Client: A tryptophan sits on a strand at this site in the DUF3887 domain-containing protein from Mycolicibacterium insubricum. My binder is a nanobody, with each chain numbered sequentially.

Target: MAVVALLLATMTGCSRHDDSTQPSPDAAQHAVALLDALVRGDTGDVTAEFDSTMRESLSADQLAVSWAGYQSMLGAYQSHGDPTQVARGDLTVVSVPLTMANAPGEFRVTFRPDGTVAGLWLLKAGVPIP

Starting nanobody: QVQLVESGGGPVEAGGSLRLSCAASGRISSNYALAWFRQAPGKEREFLSVLFWGSGSTSIADSVKGRFTMSRDPAKITVYLQMNGLKPEDTAVYYCAAILLDTDDDGEIKVKRSDWGQGTQVTVSS

The two are predicted to dock like this:
Amino acid sequence: MAVVALLLATMTGCSRHDDSTQPSPDAAQHAVALLDALVRGDTGDVTAEFDSTMRESLSADQLAVSWAGYQSMLGAYQSHGDPTQVARGDLTVVSVPLTMANAPGEFRVTFRPDGTVAGLWLLKAGVPIP
Amino acid sequence: QVQLVESGGGPVEAGGSLRLSCAASGRISSNYALAWFRQAPGKEREFLSVLFWGSGSTSIADSVKGRFTMSRDPAKITVYLQMNGLKPEDTAVYYCAAILLDTDDDGEIKVKRSDWGQGTQVTVSS
Repeated sequence: MAVVALLLATMTGCSRHDDSTQPSPDAAQHAVALLDALVRGDTGDVTAEFDSTMRESLSADQLAVSWAGYQSMLGAYQSHGDPTQVARGDLTVVSVPLTMANAPGEFRVTFRPDGTVAGLWLLKAGVPIP
Repeated sequence: QVQLVESGGGPVEAGGSLRLSCAASGRISSNYALAWFRQAPGKEREFLSVLFWGSGSTSIADSVKGRFTMSRDPAKITVYLQMNGLKPEDTAVYYCAAILLDTDDDGEIKVKRSDWGQGTQVTVSS
């Protein structure tokens, strides 16, 4: 589990009264923006989007170390592919395929309905969404 | 657990150089990373560099690329931060951290624990 593995905490969700549950196209763009910030080293910009639970469990420092470690394993980041998304209850899970120098990866982000990040994962390619 | 002792801080004039050391006690296995951070007065702690003990590879933050480099002496279980071209803005307490990484079969990398030194003050005068 990456530094962020504790980030997919089981949130006993607040019920939202607007329950249009179609995954938002904005979620895919949001995940790519977070990836771009991570790649630039702007880890504080990433953690600023976290919900309160994630902010308490993953610091910008820890995220920076995790990203460096991920690249030491899979090779340097090169590019990303088109994001895909699925709904899991009221959460939206976005998967961004990564081209890395030595092996493919995946950047995966889970968004709450309010747009905050409830989970963030640095994965090998092909890990199923639970 | 890893105990860390930073040294090599102190006053230095702008444009000067310092080399910080961080000596680790105890056993450092291949799944540790050793990292440098700094905290200037009134600011949040800033990541500077990391060295992965198993591979010896390093990564350095863009803000100090070209001026700071990280290296190690494996025999002494020690990492270094070489700081060149120092500016008053580099004034901070510099911290070493030992970060235990865990990697599962899925390629997920996680921080299992972190141990921090007490810090060493660097003061850059104009």

Consultant: That is the target's W121. The site also includes a helical stretch from D61 to M73, which the nanobody meets with its framework, CDR2 and CDR3. All structures and binding outcomes here are computed, with no experiment behind them. Each trial mutates the reference, meaning the best design so far.

Client: Take F52→Y with I109→V. F52 in CDR2 rests on target A68, G69 and S72. I109 in CDR3 lies against target G69 and M73, with a backbone hydrogen bond to V3. Is this worth synthesizing for tighter binding?

Consultant: No, it is predicted to bind worse. No reliable pose emerges, so neither the added hydroxyl nor the shortened side chain can be singled out.

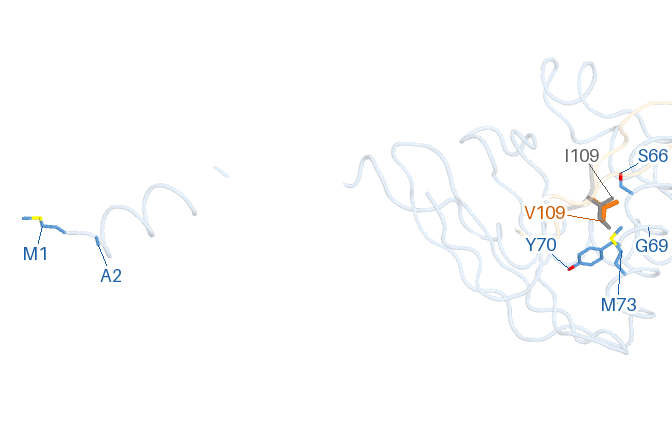
I109→V near target S66, G69, Y70 and M73, with the old side chain gray, the new one orange and target residues blue. The close-ups each come from a single predicted structure, whose polar contacts are dashed; the text counts only contacts that most of the models share.

Client: Does G107→Y with I109→W do anything? G107, also in CDR3, only grazes target L122 and K124, and I109 has the same contacts as before.

Consultant: Yes, it weakens predicted binding. Y107 reaches target W121, L123 and V127, but W109 keeps only G69. The pose shifts and binder E108 leaves W121. Two large rings may be too much together.

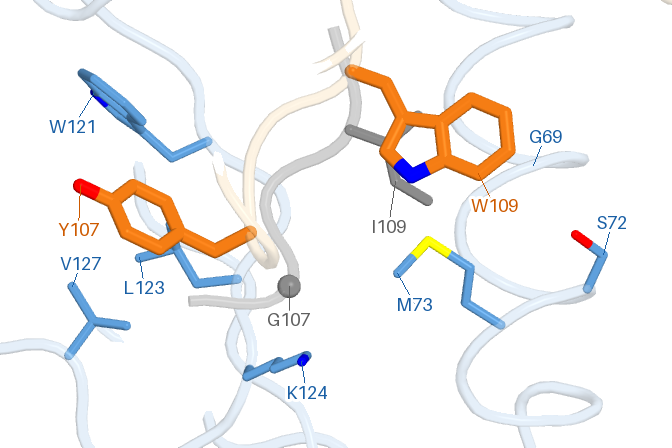
I109→W and G107→Y with target G69, M73, W121, L123 and V127.

Client: How does E108→N affect the favourability of binding? That CDR3 glutamate leans on target W121.

Consultant: It goes up in the prediction, and this becomes the reference. N108 merely brushes target V3 and V4, so the contacts don't explain the gain. Perhaps a shorter side chain suits the loop.

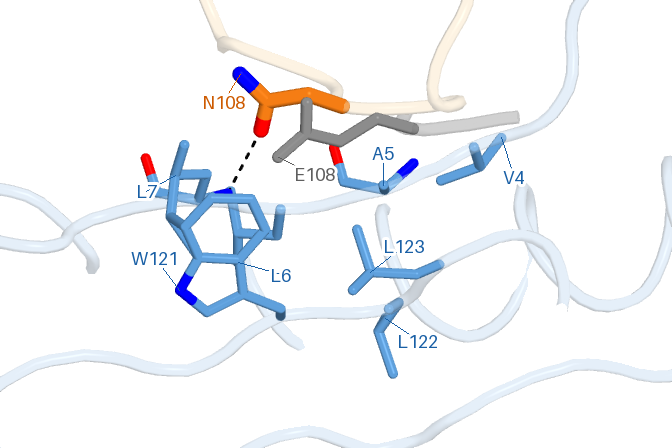
E108→N with target V4, W121, L122 and L123.

Client: Is A33→L with D106→G worth making? A33 in CDR1 hardly reaches target V65, and D106 in CDR3 sits against target V127.

Consultant: No, it is expected to bind far worse, and the model cannot place it with confidence. Leucine might crowd the helix, or glycine might loosen the loop.

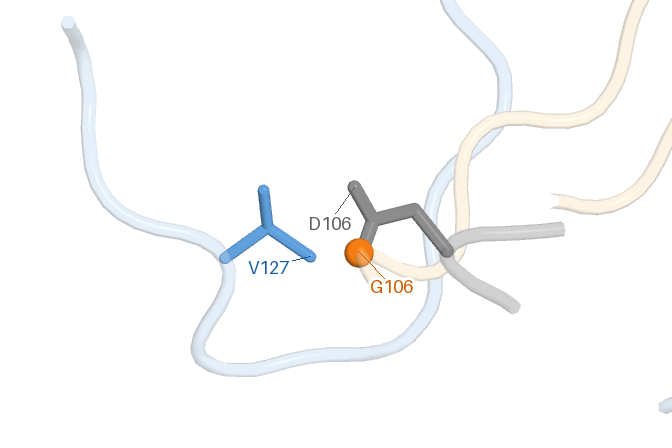
D106→G beside target V127.

Client: Does F52→W with D105→Y change anything? F52 covers target A68, G69 and S72, while D105 in CDR3 has a hydrogen bond to target K124 involving the backbone.

Consultant: Yes, predicted binding is much weaker, again without a dependable pose. Both mutations add bulk where contacts already exist, but either could be responsible.

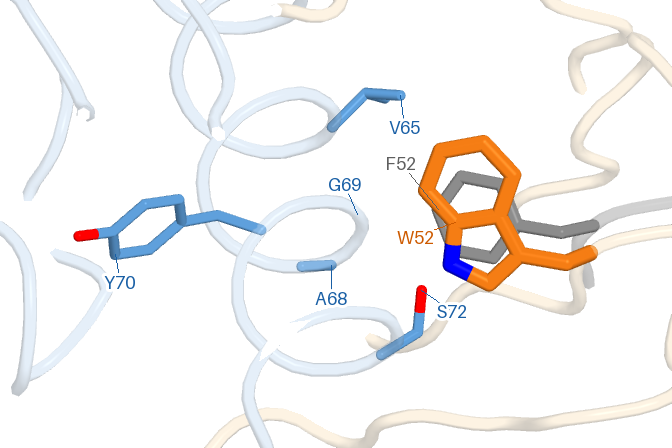
F52→W with target V65, A68, G69 and S72.

Client: How does favourability respond to S59→F with T103→I? S59 in CDR2 just skims target A68, and T103 in CDR3 has no stable contact in this reference.

Consultant: It is predicted to rise, and both mutations carry forward. F59 lies against target A68 and Q71, while I103 meets M73. Each replaces a small polar group with a larger hydrophobic one, plausibly burying more surface, though their shares are unknown.

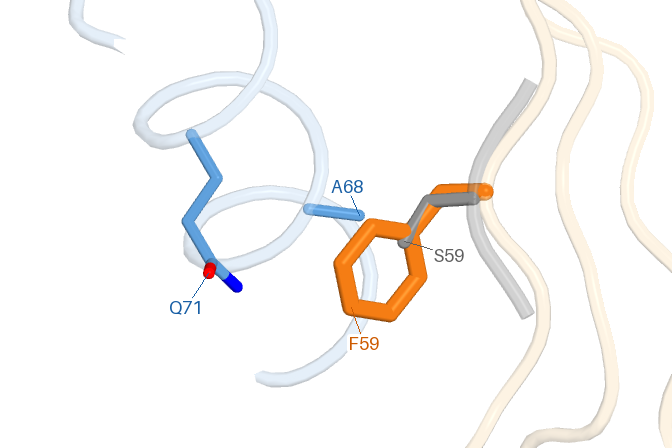
S59→F with target A68 and Q71.

Client: Would D106→G alone be worth synthesizing? D106 now touches target V127 and shares a backbone hydrogen bond with K124.

Consultant: No, the prediction is weaker binding. G106 keeps that bond but loses V127. Binder D105 also loses its bond to target K124, although N108 gains one to the target's L122 backbone. A side chain at 106 probably supplies packing and steadies the loop.

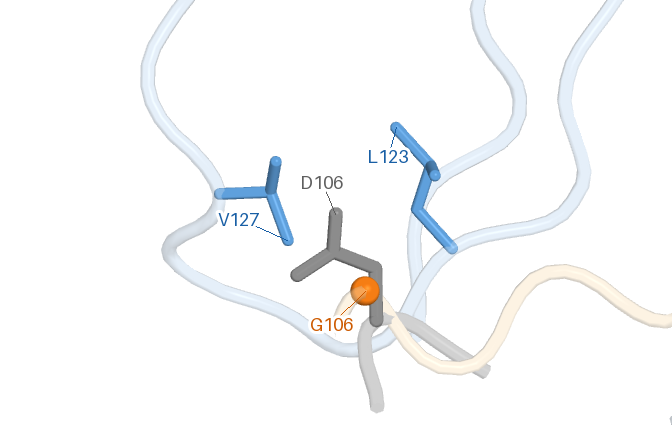
D106→G with target L123 and V127.

Client: Does G107→S matter? The glycine makes only glancing contact with target Y70, M73, L122 and K124.

Consultant: Yes, it weakens modelled binding. S107 touches target M1 and forms backbone bonds with M1 and A2. Meanwhile binder I103 leaves target M73, and D105 and D106 both lose their bonds to K124. The loop seems to trade its established contacts for less useful ones at the target's N-terminus.

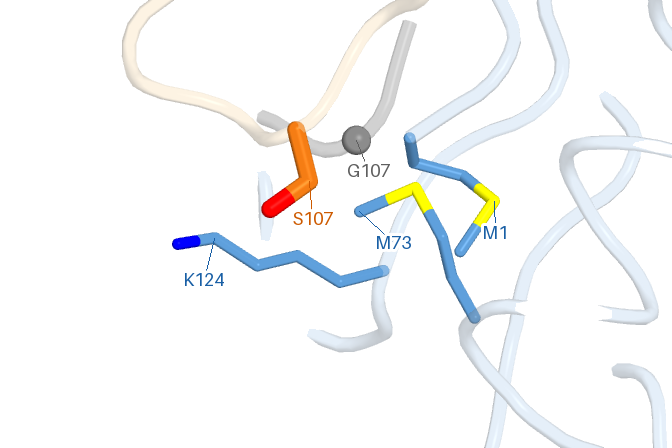
G107→S with target M1, M73 and K124.

Client: What happens to favourability with S57→T and D106→E? S57 in CDR2 grazes target S72, and D106 holds target K124 and V127.

Consultant: It is computed to go down. T57 has no lasting contact, E106 keeps both partners, and binder I109 loses contact with target Y70. These small differences don't reveal which mutation is costly.

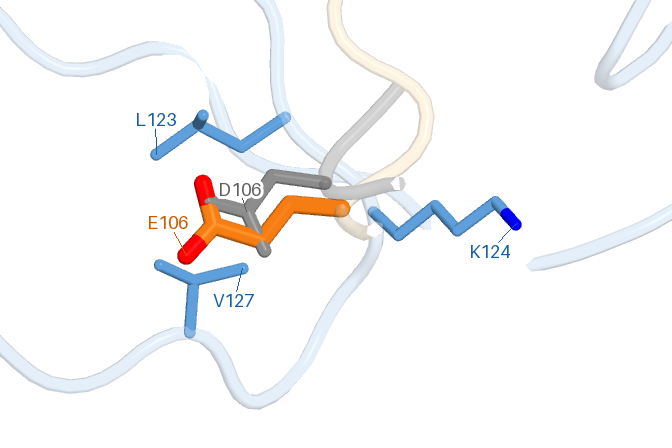
D106→E with target L123, K124 and V127.

Client: Is F59→V a candidate for synthesis? The ring spans target A68 and Q71.

Consultant: No, it is expected to bind worse. V59 retains A68 but loses Q71. Valine is still hydrophobic, so the likely problem is its shorter reach.

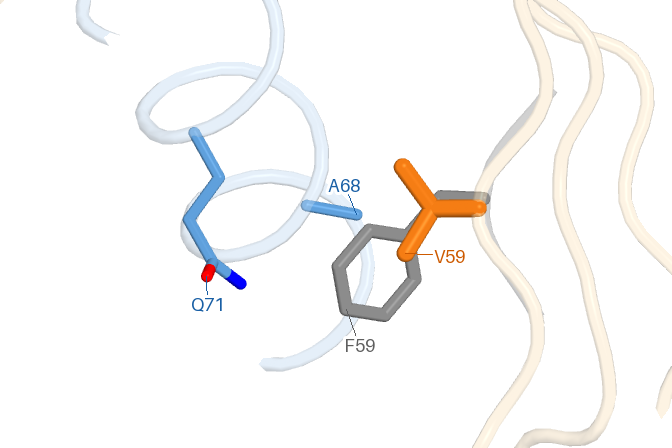
F59→V with target A68 and Q71.

Client: Does F59→W with G107→D have an effect? F59 bridges target A68 and Q71, and G107 sits loosely by target Y70, M73, L122 and K124.

Consultant: Yes, it greatly weakens predicted binding. W59 touches only A68, D107 rests on M73, and binder D105 and D106 lose their bonds to target K124. Those bonds also vanish with S107, which suggests a disturbed loop, though the tryptophan may contribute too.

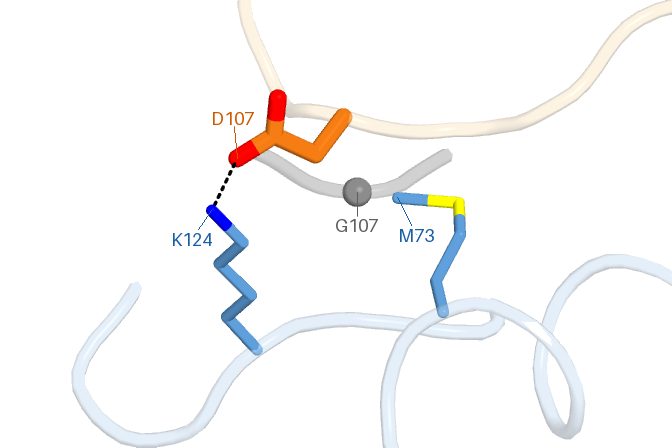
G107→D with target M73 and K124.

Client: How is favourability affected by N108→D? The asparagine lightly touches target W121, L122 and L123.

Consultant: It is essentially unaffected in the prediction, so N108 stays. D108 settles against L123. Since a negative charge is tolerated, the earlier gain over glutamate more likely reflects length than charge.

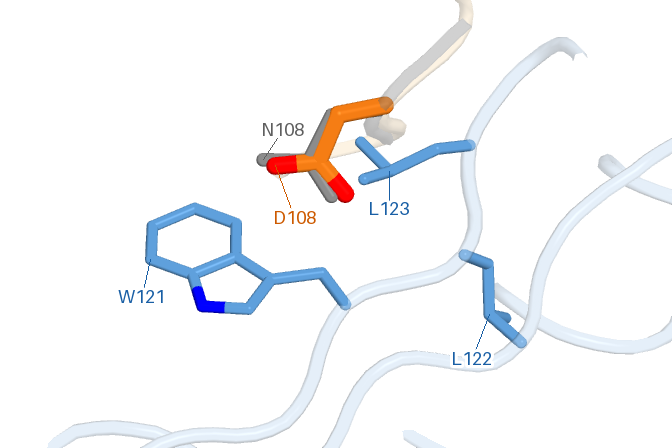
N108→D with target W121, L122 and L123.

Client: Should I synthesize F59→T, replacing the ring on target A68 and Q71?

Consultant: No, predicted binding is worse. T59 touches target Q71 and A76 in a shifted pose. In the binder's framework, F37 moves from target D61 to A64 and V65, F47 loses those two, and E44 meets target G44. Like valine, threonine seems too short to span A68 and Q71.

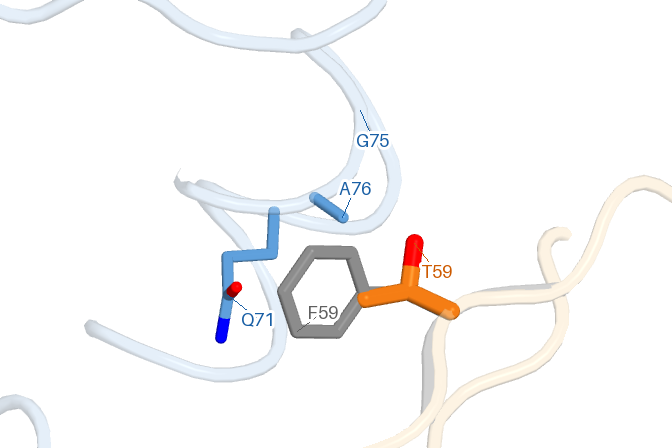
F59→T with target Q71, G75 and A76, the old binder overlaid on the new pose.

Client: Does I99→F with D104→S do anything? Both are in CDR3, where I99 contacts target V65 and D104 has no consistent partner.

Consultant: Yes, it strengthens predicted binding greatly, and both enter the reference. F99 covers target Q62 as well as V65, while S104 still has no partner. Binder D106 gains target L123, and N108 forms hydrogen bonds to the target's L122 backbone, although binder F47 loses V65 and I109 loses Y70. The ring may fill space along the helix better, but removing the charge at 104 could also help the loop settle.

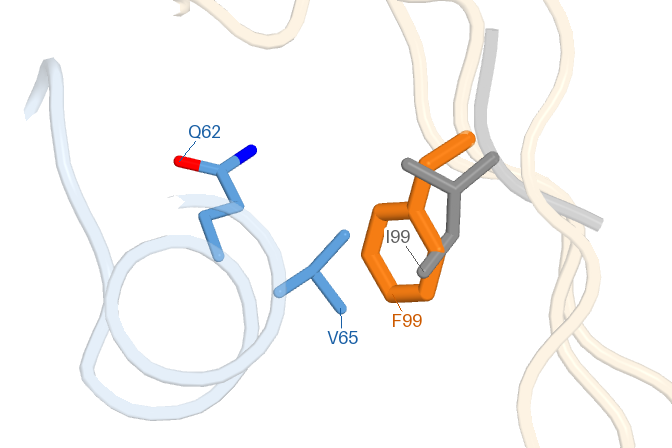
I99→F with target Q62 and V65.

Client: How does favourability change with F59→R and G107→F? F59 still lies on target A68 and Q71, with G107 brushing target Y70, M73, L122 and K124.

Consultant: It is predicted to stay about level, so the reference stands. R59 keeps both contacts, presumably through its long aliphatic stem. F107 lies against target M73, L74 and K124, while binder D106 loses L123. So 107 can apparently hold a large residue, although the two mutations might offset each other.

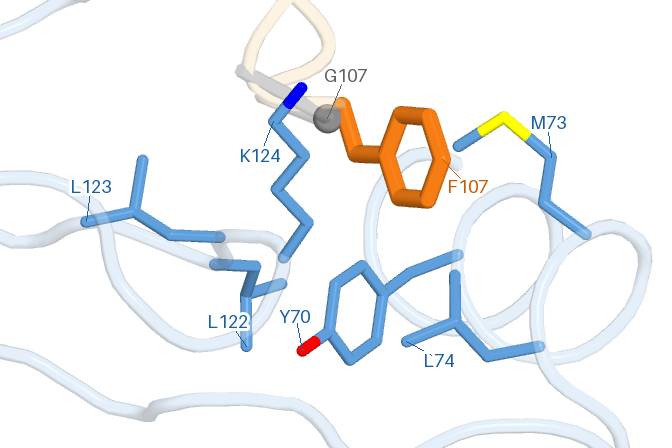
G107→F with target Y70, M73, L74 and K124.

Client: Is D106→T worth making? D106 rests on target L123 and V127 and keeps its backbone bond with K124.

Consultant: Probably not, as predicted binding looks unchanged and D106 stays. T106 loses L123 but retains V127 and the backbone bond. That suggests packing matters more than charge here.

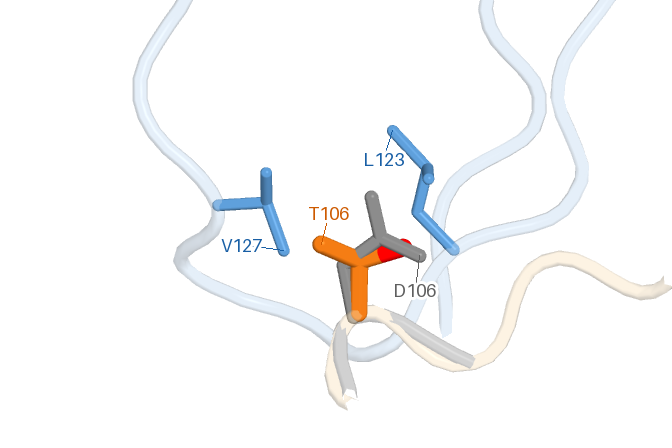
D106→T with target L123 and V127.

Client: Which design is best overall?

Consultant: The one carrying S59→F, I99→F, T103→I, D104→S and E108→N. It is predicted to bind far better than the start, with a confidently modelled interface.

Final nanobody: QVQLVESGGGPVEAGGSLRLSCAASGRISSNYALAWFRQAPGKEREFLSVLFWGSGSTFIADSVKGRFTMSRDPAKITVYLQMNGLKPEDTAVYYCAAFLLDISDDGNIKVKRSDWGQGTQVTVSS

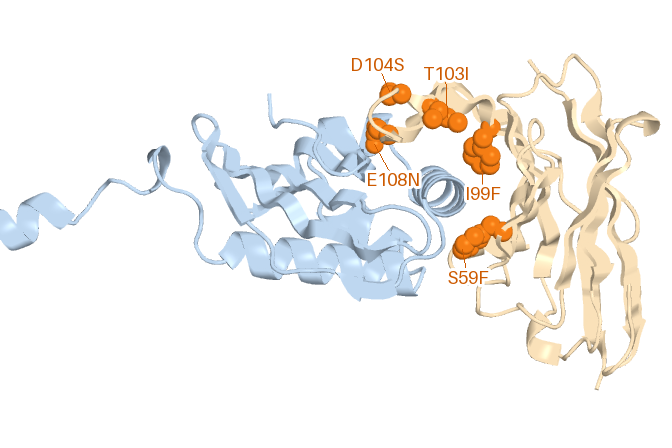
The whole final complex, target pale blue and binder pale orange, with side chains that differ from the start as orange spheres.

Client: What does this target want from a binder?

Consultant: The predictions favor hydrophobic cover along the helix. Binder F99 lies on target Q62 and V65, F52 on A68, G69 and S72, and I103 and I109 on M73. Position 59 seems to need enough length to reach both A68 and Q71. The unmutated framework adds a salt bridge from R45 to target D61, with F37, F47 and W116 packing nearby.

Along the target's strand, they favor a CDR3 that hydrogen-bonds through the backbone, with binder 105 and 106 at K124 and 108 at L122. That goes with a short polar residue at 108, beside target W121, and aspartate or threonine at 106, against V127.

They disfavor valine or threonine at 59, glycine at 106 and serine at 107. Replacements at 52 and 109, and aspartate at 107, appear only in pairs predicted to bind worse, so they call for caution without being individually to blame.